# Mutating an antibody Fv against an N-acetyltransferase

The target is an N-acetyltransferase: MSRDQKRKLMKPRRPETEKSSISIRKYLKPGDIGMVIHLHGVVYSEEQGWDETFDGYVAGPIARFATSRSERERIWIVEVEKAGEGRVVGSAAVVKASEEEAQLRWLLLAPEVRGLGLGRRLAEEAVEFSRSVGYPSIFLWTVRGLEAAESLYESLGFEETEEKTSEIWGGVVTEVRYDLKL

The starting Fv, with heavy (HC) and light (LC) chains each numbered sequentially: VH: EVQLLESGGGLVQPGGSLRLSCAASGFIIIEQEMSWVRQAPGKGLEWVSSILPVSTSAYYADSVKGRFTISRDNSKNTLYLQMNSLRAEDTAVYYCARGGGGMSGIGEVFGVWGQGTTVTVSS VL: QAVLTQPASLSASPGASASLTCTLRSGISVGKYAIYWYQQKPGSPPQYLLRYHNDFSKQQGSGVPSRFSGSKDASANAGILLISGLQSEDEADYYCMIWYDGGYVFGGGTKLTVL

In silico complex, binder last:
Amino acid sequence: MSRDQKRKLMKPRRPETEKSSISIRKYLKPGDIGMVIHLHGVVYSEEQGWDETFDGYVAGPIARFATSRSERERIWIVEVEKAGEGRVVGSAAVVKASEEEAQLRWLLLAPEVRGLGLGRRLAEEAVEFSRSVGYPSIFLWTVRGLEAAESLYESLGFEETEEKTSEIWGGVVTEVRYDLKL
Amino acid sequence: EVQLLESGGGLVQPGGSLRLSCAASGFIIIEQEMSWVRQAPGKGLEWVSSILPVSTSAYYADSVKGRFTISRDNSKNTLYLQMNSLRAEDTAVYYCARGGGGMSGIGEVFGVWGQGTTVTVSS
Amino acid sequence: QAVLTQPASLSASPGASASLTCTLRSGISVGKYAIYWYQQKPGSPPQYLLRYHNDFSKQQGSGVPSRFSGSKDASANAGILLISGLQSEDEADYYCMIWYDGGYVFGGGTKLTVL
């Protein structure tokens, strides 16, 4: 009958990514670190109202990571390529916190590339990498109220283990720690 | 090697002021949560104040609010504690400590300590 | 009412185990907090020992022997520092700590004597 003809076999169009490609790089190009800092500053300012001190909060540690990372550390850069031109639209990294703990840092996607499964893919790759280089566990800190991120981590088996509320980045922020045994 | 070295302790009268310093080496102080923790003679540890990474946001124990101010000078990689309106109960060894939880939390909460500097408030 | 309560002293024999408790105030559930432990020997600054939240979220301080471990007793609403195979150098003051209500809070400390 006519109702069965409404099968939802049509894929939605992607207006921002038509005739473009999204790739994930595991190496840095000139300008990548600057773009990751920029994305963190702008996206969190727009979505959380955080002030410019957050840019500095990201900039120092990521700059040192970029120049001194070891074989047990890695960065992922999400890039949209269109007509031969690439633009950084996301990141993730595994940082060594100790011999026994990896830390997932700087996981962020620009709004235009969300809802495509990229956040899950980055987190899964970070977890797999951390296991492969011998960490017994991985943790991260995120912010309460980022429901998509919290749901993602829970779906991967992370458990909430610590909470800290403070006044930082121009607001009252509750930071939440998640841990996963590897 | 990561190190913390406190200085500036001494004898001061009630109502007086003193500024403690904690020189940091082996890391960049603005990137870490930094704290002062004190210990009165024969007593336990008491957290005094913390300053958050990259910002001027600071927290104080109720016992020192309005009298003490934590700050840092990033060009000297040095943490400060300005202590005003000192009281006999502020007599203690003051330790500088590095580390806090949160998104910048690579390391251990109070994972590194200085040797302490002694403040004596006596008439 | 103190946020964290520790017994003032505890004695144990060399080679035995010591179980140091850190009891949270009624109304504050130990299950929701990571418990941090510090050791202090006379004349020295404190040293970080370990953090314990649960068996999947714990961290041993650098150079801290494996005979030091953390746990929790939910029925007693307490964090536990276990020291097994006690040695004379384990004689020290031990403090627990949590982040609570906008600040760090230490317990009163336990003096451990190894007889």
């Amino acid at each position: 009958m006519s109702r069965d003809q409404k099968r939802k076999l049509m894929k939605p169009r992607r207006p921002e990514t038509e005739k473009s490609s999204i790739s994930i790089r595991k190496y840095l190009k000139p300008g990548d670190i600057g773009m990751v800092i920029h994305l963190h500053g702008v996206v969190y300012s727009e979505e959380q109202g955080w002030d410019e001190t957050f840019d500095g909060y990201v900039a120092g540690p990521i700059a040192r990571f970029a120049t001194s990372r070891s074989e047990r550390e890695r960065i992922w850069i999400v890039e949209v390529e269109k007509a031969g031109e690439g633009r950084v639209v996301g990141s993730a990294a595994v940082v060594k916190a100790s011999e026994e703990e990896a830390q997932l840092r700087w996981l962020l996607l620009a709004p235009e590339v969300r809802g495509l499964g990229l956040g899950r893919r980055l987190a899964e790759e970070a977890v797999e990498f951390s296991r492969s280089v011998g960490y017994p566990s991985i943790f991260l800190w995120t912010v309460r109220g980022l429901e998509a991120a919290e749901s993602l981590y829970e779906s991967l088996g992370f458990e909430e283990t610590e909470e800290k509320t403070s006044e930082i980045w121009g607001g009252v922020v509750t930071e939440v720690r998640y841990d996963l045994k590897l | 090697e990561v190190q913390l070295l406190e200085s500036g302790g001494g004898l001061v009268q009630p109502g007086g002021s003193l500024r403690l310093s904690c020189a940091a080496s082996g890391f960049i102080i603005i990137e870490q949560e930094m704290s002062w923790v004190r210990q009165a003679p024969g007593k336990g540890l008491e957290w005094v104040s913390s300053i958050l990474p990259v910002s001027t946001s600071a927290y104080y124990a109720d016992s020192v609010k309005g009298r003490f101010t934590i700050s840092r000078d990033n060009s000297k990689n040095t943490l400060y504690l300005q202590m005003n309106s000192l009281r006999a109960e502020d007599t203690a060894v003051y330790y500088c400590a590095r580390g806090g939880g949160g998104m910048s939390g690579i390391g251990e909460v109070f994972g590194v300590w200085g040797q302490g500097t002694t403040v004596t408030v006596s008439s | 009412q103190a946020v964290l309560t520790q017994p003032a002293s505890l004695s144990a024999s060399p080679g035995a185990s010591a179980s140091l408790t850190c009891t949270l105030r009624s109304g504050i559930s130990v299950g929701k907090y990571a418990i941090y432990w510090y050791q202090q020997k006379p004349g020295s600054p404190p040293q970080y020992l370990l953090r314990y939240h649960n068996d999947f979220s714990k961290q041993q301080g650098s150079g801290v022997p494996s005979r030091f471990s953390g746990s929790k007793d939910a029925s007693a609403n307490a964090g536990i520092l276990l020291i097994s195979g006690l040695q004379s150098e384990d004689e020290a003051d031990y403090y627990c700590m949590i982040w609570y209500d906008g600040g760090y809070v230490f317990g009163g400390g336990t003096k451990l004597t190894v007889l």

All structures and binding effects here come from computational models of the complex, and none has been measured.

## Variant 1: HC G107I

HC G107I is predicted to leave binding about the same. Neither glycine nor isoleucine makes a lasting target contact at this CDR-H3 position, so the added hydrophobic bulk apparently has nothing to engage. The starting design remains the current lead.

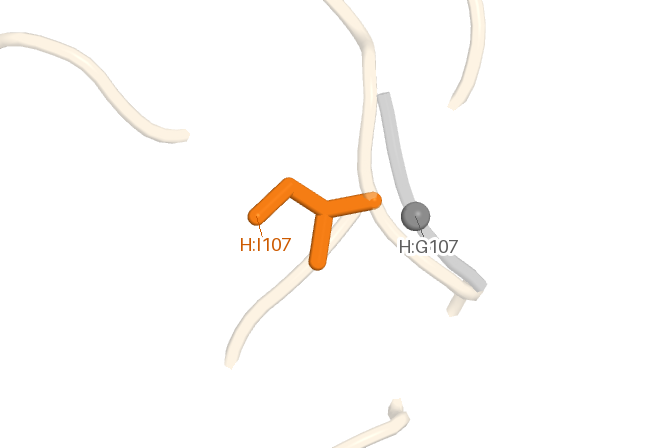
HC G107I, with the old side chain gray and the new one orange; target residues, blue in close-ups, are too distant to appear here. Dashes in these pictures mark polar contacts in a single prediction; a bond that most other predictions lack is treated as absent in the text.

## Variant 2: HC G100F + HC G102S + HC G105E + LC F56V

HC G100F + HC G102S + HC G105E + LC F56V is predicted to weaken binding greatly. In the current lead, the backbone of HC Gly102 hydrogen-bonds to target Trp141, the other two glycines graze the target, and LC Phe56 rests against target Lys181.

The variant cannot be placed reliably on the target, so its contacts are unknown. Glycine allows tight turns and close approach, and replacing three may distort CDR-H3, but no single mutation can be blamed. None is kept.

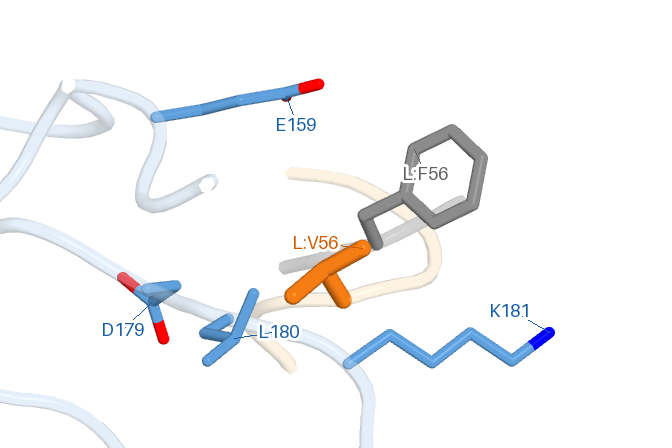
LC F56V with target Glu159, Asp179, Leu180 and Lys181.

## Variant 3: HC S55Q + HC G102W + LC A34Q + LC N54Y

For HC S55Q + HC G102W + LC A34Q + LC N54Y, the predicted effect is strongly negative. Beforehand, HC Gly102 bonds to target Trp141 and LC Ala34 sits against target Glu162, while HC Ser55 and LC Asn54 only skim the surface.

All four replacements are larger, so crowding is plausible, although there is no dependable model of the bound variant to confirm it. The current lead is unchanged.

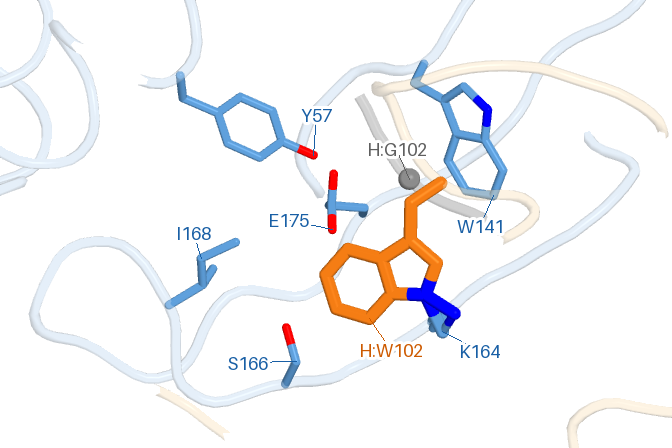
HC G102W among target Tyr57, Trp141, Lys164 and Glu175.

## Variant 4: HC L52A

The predicted effect of HC L52A is neutral. In CDR-H2, leucine lies against target Ile168, whereas alanine only brushes target Ile168 and Tyr57. Nearby, HC Ser55 gains contact with target Thr53. Either this compensates or the leucine contributes little. The mutation is not adopted.

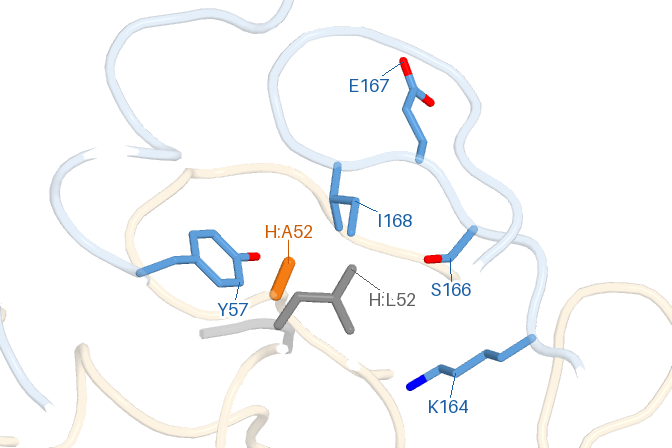
HC L52A near target Tyr57, Glu167 and Ile168.

## Variant 5: HC S104N

HC S104N is predicted to strengthen binding. The CDR-H3 serine touches target Tyr57 and hydrogen-bonds to it through its own backbone. Asparagine keeps the packing and uses its side chain to bond to both the backbone of target Tyr57 and target Arg105. An amide can donate and accept hydrogen bonds, which probably suits this pair of partners.

The neighbours also adjust. HC Met103 switches a backbone hydrogen bond from target Tyr57 to target Gln103 and loses packing with target Glu175, while HC Val54 loses contact with target Thr53. This variant becomes the current lead.

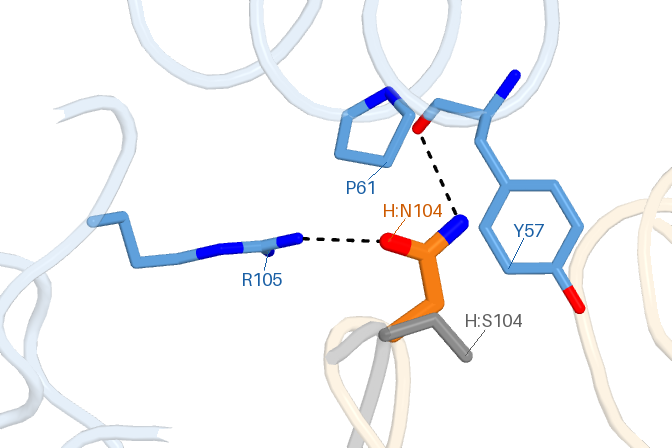
HC S104N with target Tyr57, Pro61 and Arg105.

## Variant 6: LC H53F

LC H53F is predicted to improve binding. The CDR-L2 histidine lies against target Thr161 and hydrogen-bonds to its backbone, whereas phenylalanine retains only the packing.

The contacts alone do not explain the gain. One possibility is that a nonpolar ring is cheaper to bury, since a polar group must shed water before it can bond to a partner. The mutation joins HC S104N in the current lead.

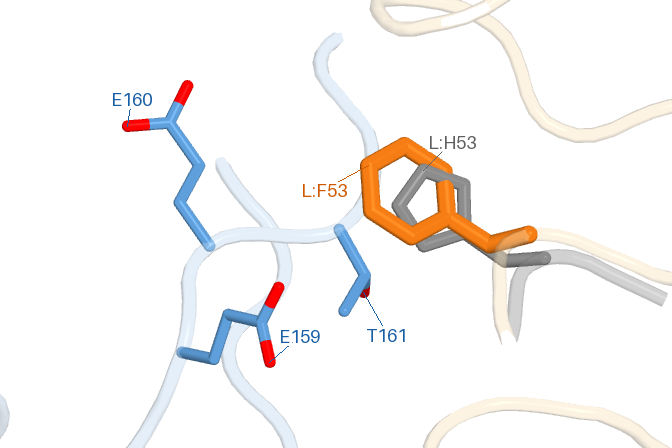
LC H53F beside target Glu159, Glu160 and Thr161.

## Variant 7: HC N104F

HC N104F is predicted to impair binding. Phenylalanine contacts target Tyr57 and Trp169 but cannot make asparagine's side-chain hydrogen bonds to target Tyr57 and Arg105. HC Met103 also loses its bond to target Gln103.

Two earlier contacts return, between HC Gly101 and target Lys164 and between HC Met103 and target Glu175. Even so, polar bonding seems to be worth more here than aromatic packing, and HC Asn104 stays.

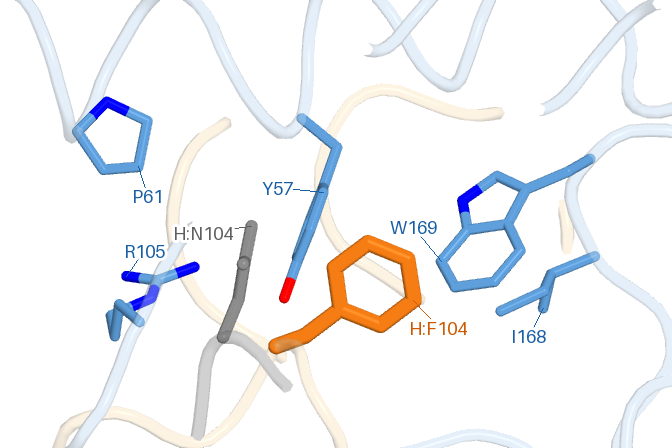
HC N104F with target Tyr57, Arg105 and Trp169.

## Variant 8: HC E33L + HC S57G + HC Y59S + HC G102A

A large loss of binding is predicted for HC E33L + HC S57G + HC Y59S + HC G102A. HC Leu33 cannot form the salt bridge that joins CDR-H1 to target Lys164. The two CDR-H2 mutations remove hydrogen bonds to the backbone of target Glu167, along with packing against target Ser166. HC Ala102 lacks the backbone bond to target Trp141.

Losing so many polar links together probably explains the result, but their shares cannot be separated. The variant is set aside.

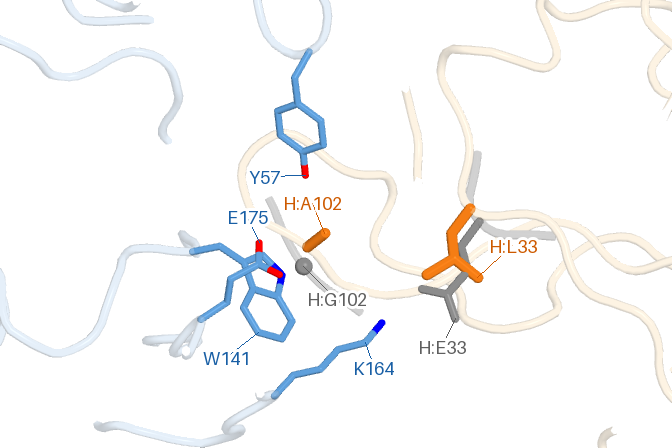
HC G102A + HC E33L with target Tyr57, Trp141, Lys164 and Glu175.

## Variant 9: LC W99Y

For LC W99Y, the predicted effect is positive. Both aromatic residues pack against target Lys164 from CDR-L3, but tyrosine's hydroxyl adds a hydrogen bond to the backbone of target Thr165. Meanwhile HC Tyr59 leaves target Ser166 and Glu167 and bonds to target Lys164.

The benefit may come from the new hydroxyl, the rearrangement around the lysine, or both. The mutation is carried into the current lead.

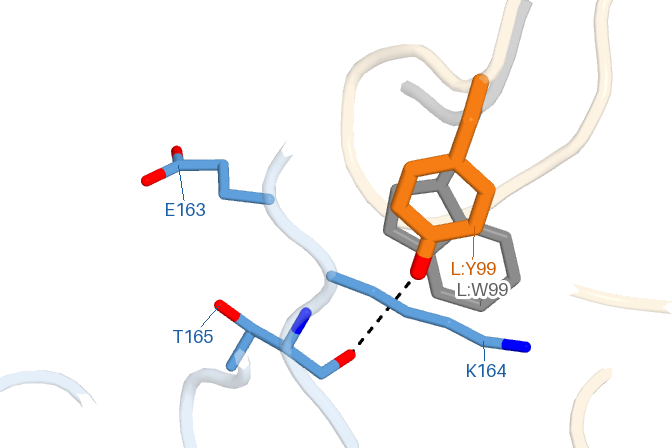
LC W99Y beside target Glu163, Lys164 and Thr165.

## Variant 10: HC L52I + HC M103I + HC N104F + LC F53H

HC L52I + HC M103I + HC N104F + LC F53H is predicted to impair binding severely. HC Ile52 keeps contact with target Ile168 and adds target Tyr57. HC Ile103 preserves backbone bonds to target Arg105 and Glu175, but loses the one to target Gln103 and no longer reaches target Thr142 and Val143. HC Phe104 gives up the amide's hydrogen bonds, while LC His53 restores its bond to target Thr161.

Single mutations have already disfavored these last two residues, so they probably contribute. The effect of the isoleucines remains unresolved, and the current lead stands.

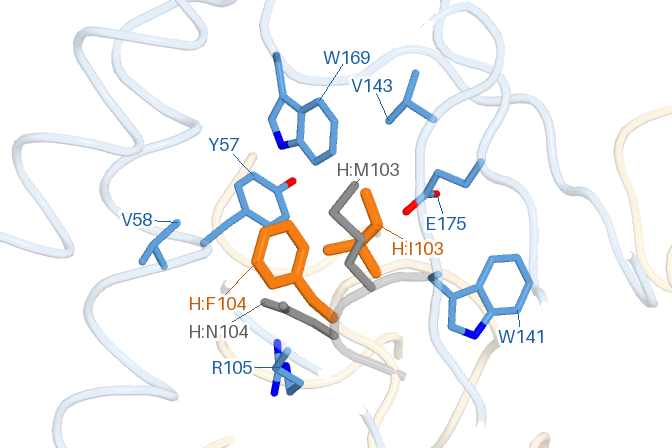
HC M103I + HC N104F among target Tyr57, Arg105, Trp141, Trp169 and Glu175.

## Variant 11: HC P53L + HC G100Q + LC R51Y + LC S57R

With HC P53L + HC G100Q + LC R51Y + LC S57R, binding is predicted to weaken sharply. In the current lead, HC Pro53 rests on target Tyr57 and HC Gly100 grazes target Lys164. The framework residue LC Arg51 forms a salt bridge with target Glu162, and LC Ser57 hydrogen-bonds to target Asp179.

LC Arg51 also lies near the like charge of target Arg177, but removing that possible repulsion sacrifices the salt bridge too. With no trustworthy bound structure, the cause stays open. The mutations are dropped.

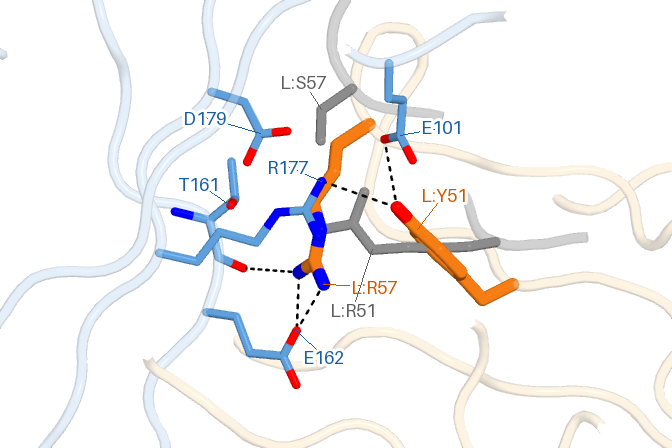
LC S57R + LC R51Y with target Thr161, Glu162, Arg177 and Asp179.

## Variant 12: HC G102I

HC G102I alone has a strongly negative predicted effect. Isoleucine gains packing against target Lys164 and Glu175, but the backbone hydrogen bond to target Trp141 disappears.

A side chain here probably prevents the loop from taking the shape that this bond requires. That reading also fits the earlier combinations containing serine, tryptophan or alanine at this position. The current lead keeps its glycine.

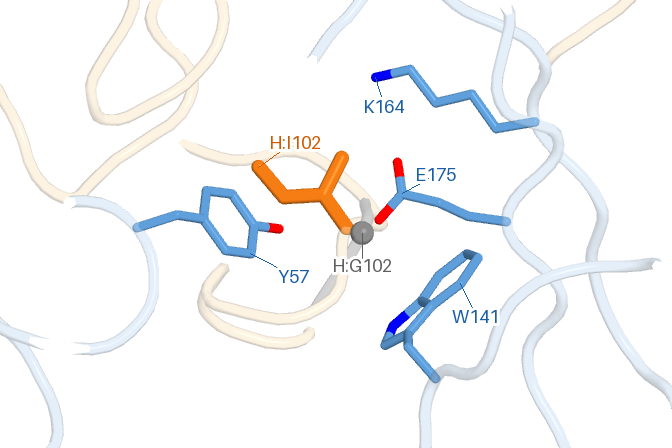
HC G102I with target Tyr57, Trp141, Lys164 and Glu175.

## Variant 13: LC F56Y

LC F56Y makes no appreciable difference to predicted binding. Either ring lies against target Lys181 from CDR-L2, and the added hydroxyl finds no hydrogen-bond partner on the target. Phenylalanine is retained.

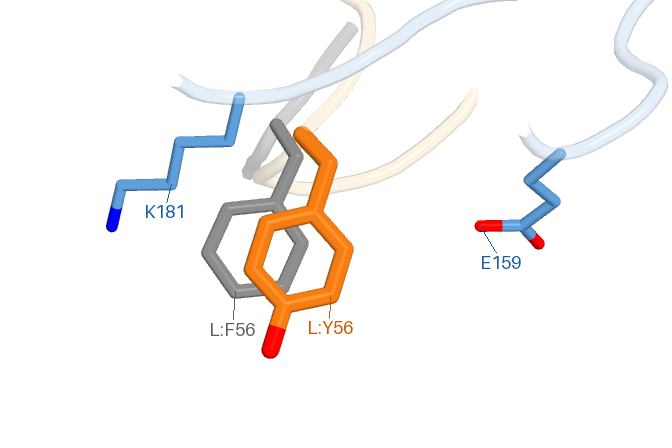
LC F56Y near target Glu159 and Lys181.

## Variant 14: HC Y59T

Predicted binding is essentially unchanged by HC Y59T. Tyrosine hydrogen-bonds to target Lys164, whereas the shorter threonine makes no persistent contact. The bond seems dispensable, perhaps because the lysine has other partners, including HC Glu33. The current lead stays as it is.

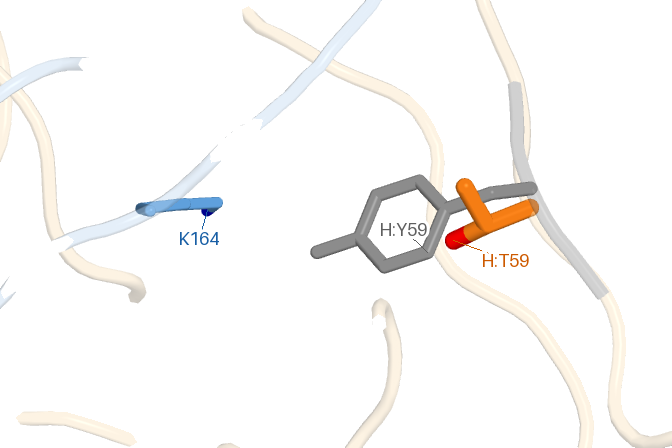
HC Y59T with target Lys164.

## Variant 15: HC I30G + HC Q32E + HC G101I + HC I106G

HC I30G + HC Q32E + HC G101I + HC I106G is predicted to strengthen binding. HC Gly101 only brushes target Trp141 and Lys164, but isoleucine packs against both and makes a backbone hydrogen bond to the lysine. HC positions 30 and 32 have no stable target contact before or after, and HC position 106 loses only a marginal one.

Among the surrounding shifts, HC Tyr59 gains packing with target Lys164, and HC Met103 trades contacts with target Gln103 and Thr142 for packing with target Glu175. Filling space at HC position 101 is the most visible explanation, but that mutation is not tested alone. All four enter the current lead.

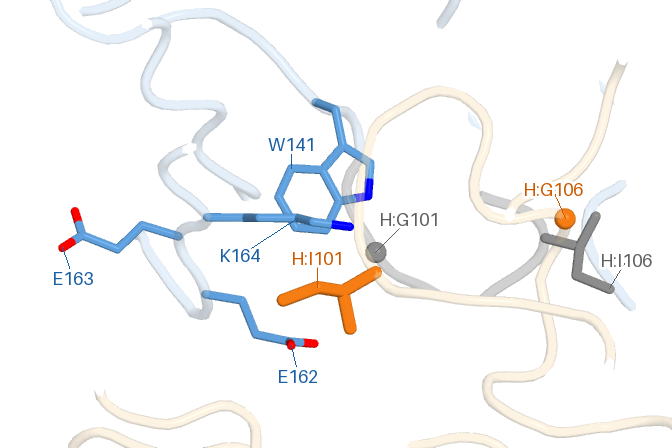
HC G101I + HC I106G with target Trp141, Glu162, Glu163 and Lys164.

## Variant 16: HC G102Y + HC M103I + LC F53A + LC Y99D

The predicted effect of HC G102Y + HC M103I + LC F53A + LC Y99D is large and negative. The mutations replace the glycine bonded to target Trp141, the methionine lying among target Tyr57, Trp141 and Trp169, and the rings covering target Thr161 and Lys164.

No reliable binding arrangement emerges. Bulk at HC position 102 is a likely contributor given variant 12, though lost packing may matter as well. The variant is not kept.

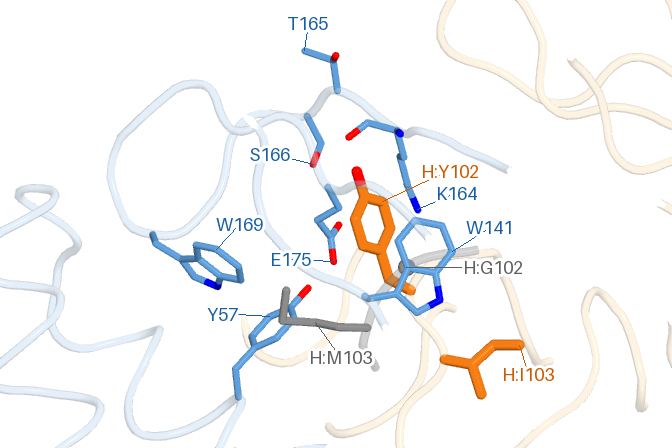
HC M103I + HC G102Y laid onto the earlier design's pose, with target Tyr57, Trp141, Lys164, Trp169 and Glu175.

## The final design

Variant 15 is the best design overall, with a confidently modelled interface and much better predicted binding than the start. It carries HC I30G + HC Q32E + HC G101I + HC S104N + HC I106G + LC H53F + LC W99Y.

Its sequence is: VH: EVQLLESGGGLVQPGGSLRLSCAASGFIIGEEEMSWVRQAPGKGLEWVSSILPVSTSAYYADSVKGRFTISRDNSKNTLYLQMNSLRAEDTAVYYCARGGIGMNGGGEVFGVWGQGTTVTVSS VL: QAVLTQPASLSASPGASASLTCTLRSGISVGKYAIYWYQQKPGSPPQYLLRYFNDFSKQQGSGVPSRFSGSKDASANAGILLISGLQSEDEADYYCMIYYDGGYVFGGGTKLTVL

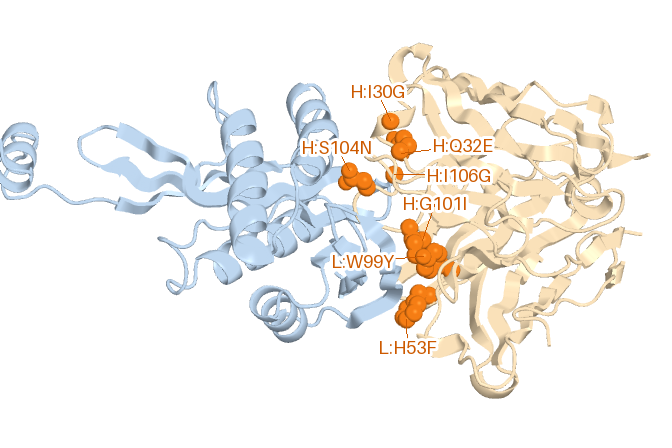
The final complex, with the target pale blue, the binder pale orange and the side chains that differ from the start as orange spheres.

## What this target wants from a binder

The predictions favor an interface centred on CDR-H3, where adjacent positions need different chemistry. HC position 101 accommodates a hydrophobic isoleucine against target Trp141 and Lys164, while HC position 102 favors glycine, with its backbone bonded to target Trp141. HC Met103 lies among the target's aromatic residues and bonds through its backbone to target Arg105 and Glu175. HC position 104 favors an amide that can link target Tyr57 and Arg105.

Around this core, the favored design meets target Lys164 with acidic HC Glu33 and aromatic LC Tyr99, and covers target Thr161 with nonpolar LC Phe53. It also retains salt bridges from HC Glu31 to target Arg64 and from LC Arg51 to target Glu162, plus a hydrogen bond from LC Ser57 to target Asp179, although these links are not tested individually. HC positions 52, 59 and 107 and LC position 56 tolerate the single mutations tried.

The predictions argue against adding a side chain at HC position 102, placing phenylalanine at HC position 104, or removing several polar contacts together. They favor extra packing where it leaves the central loop's key hydrogen bonds intact.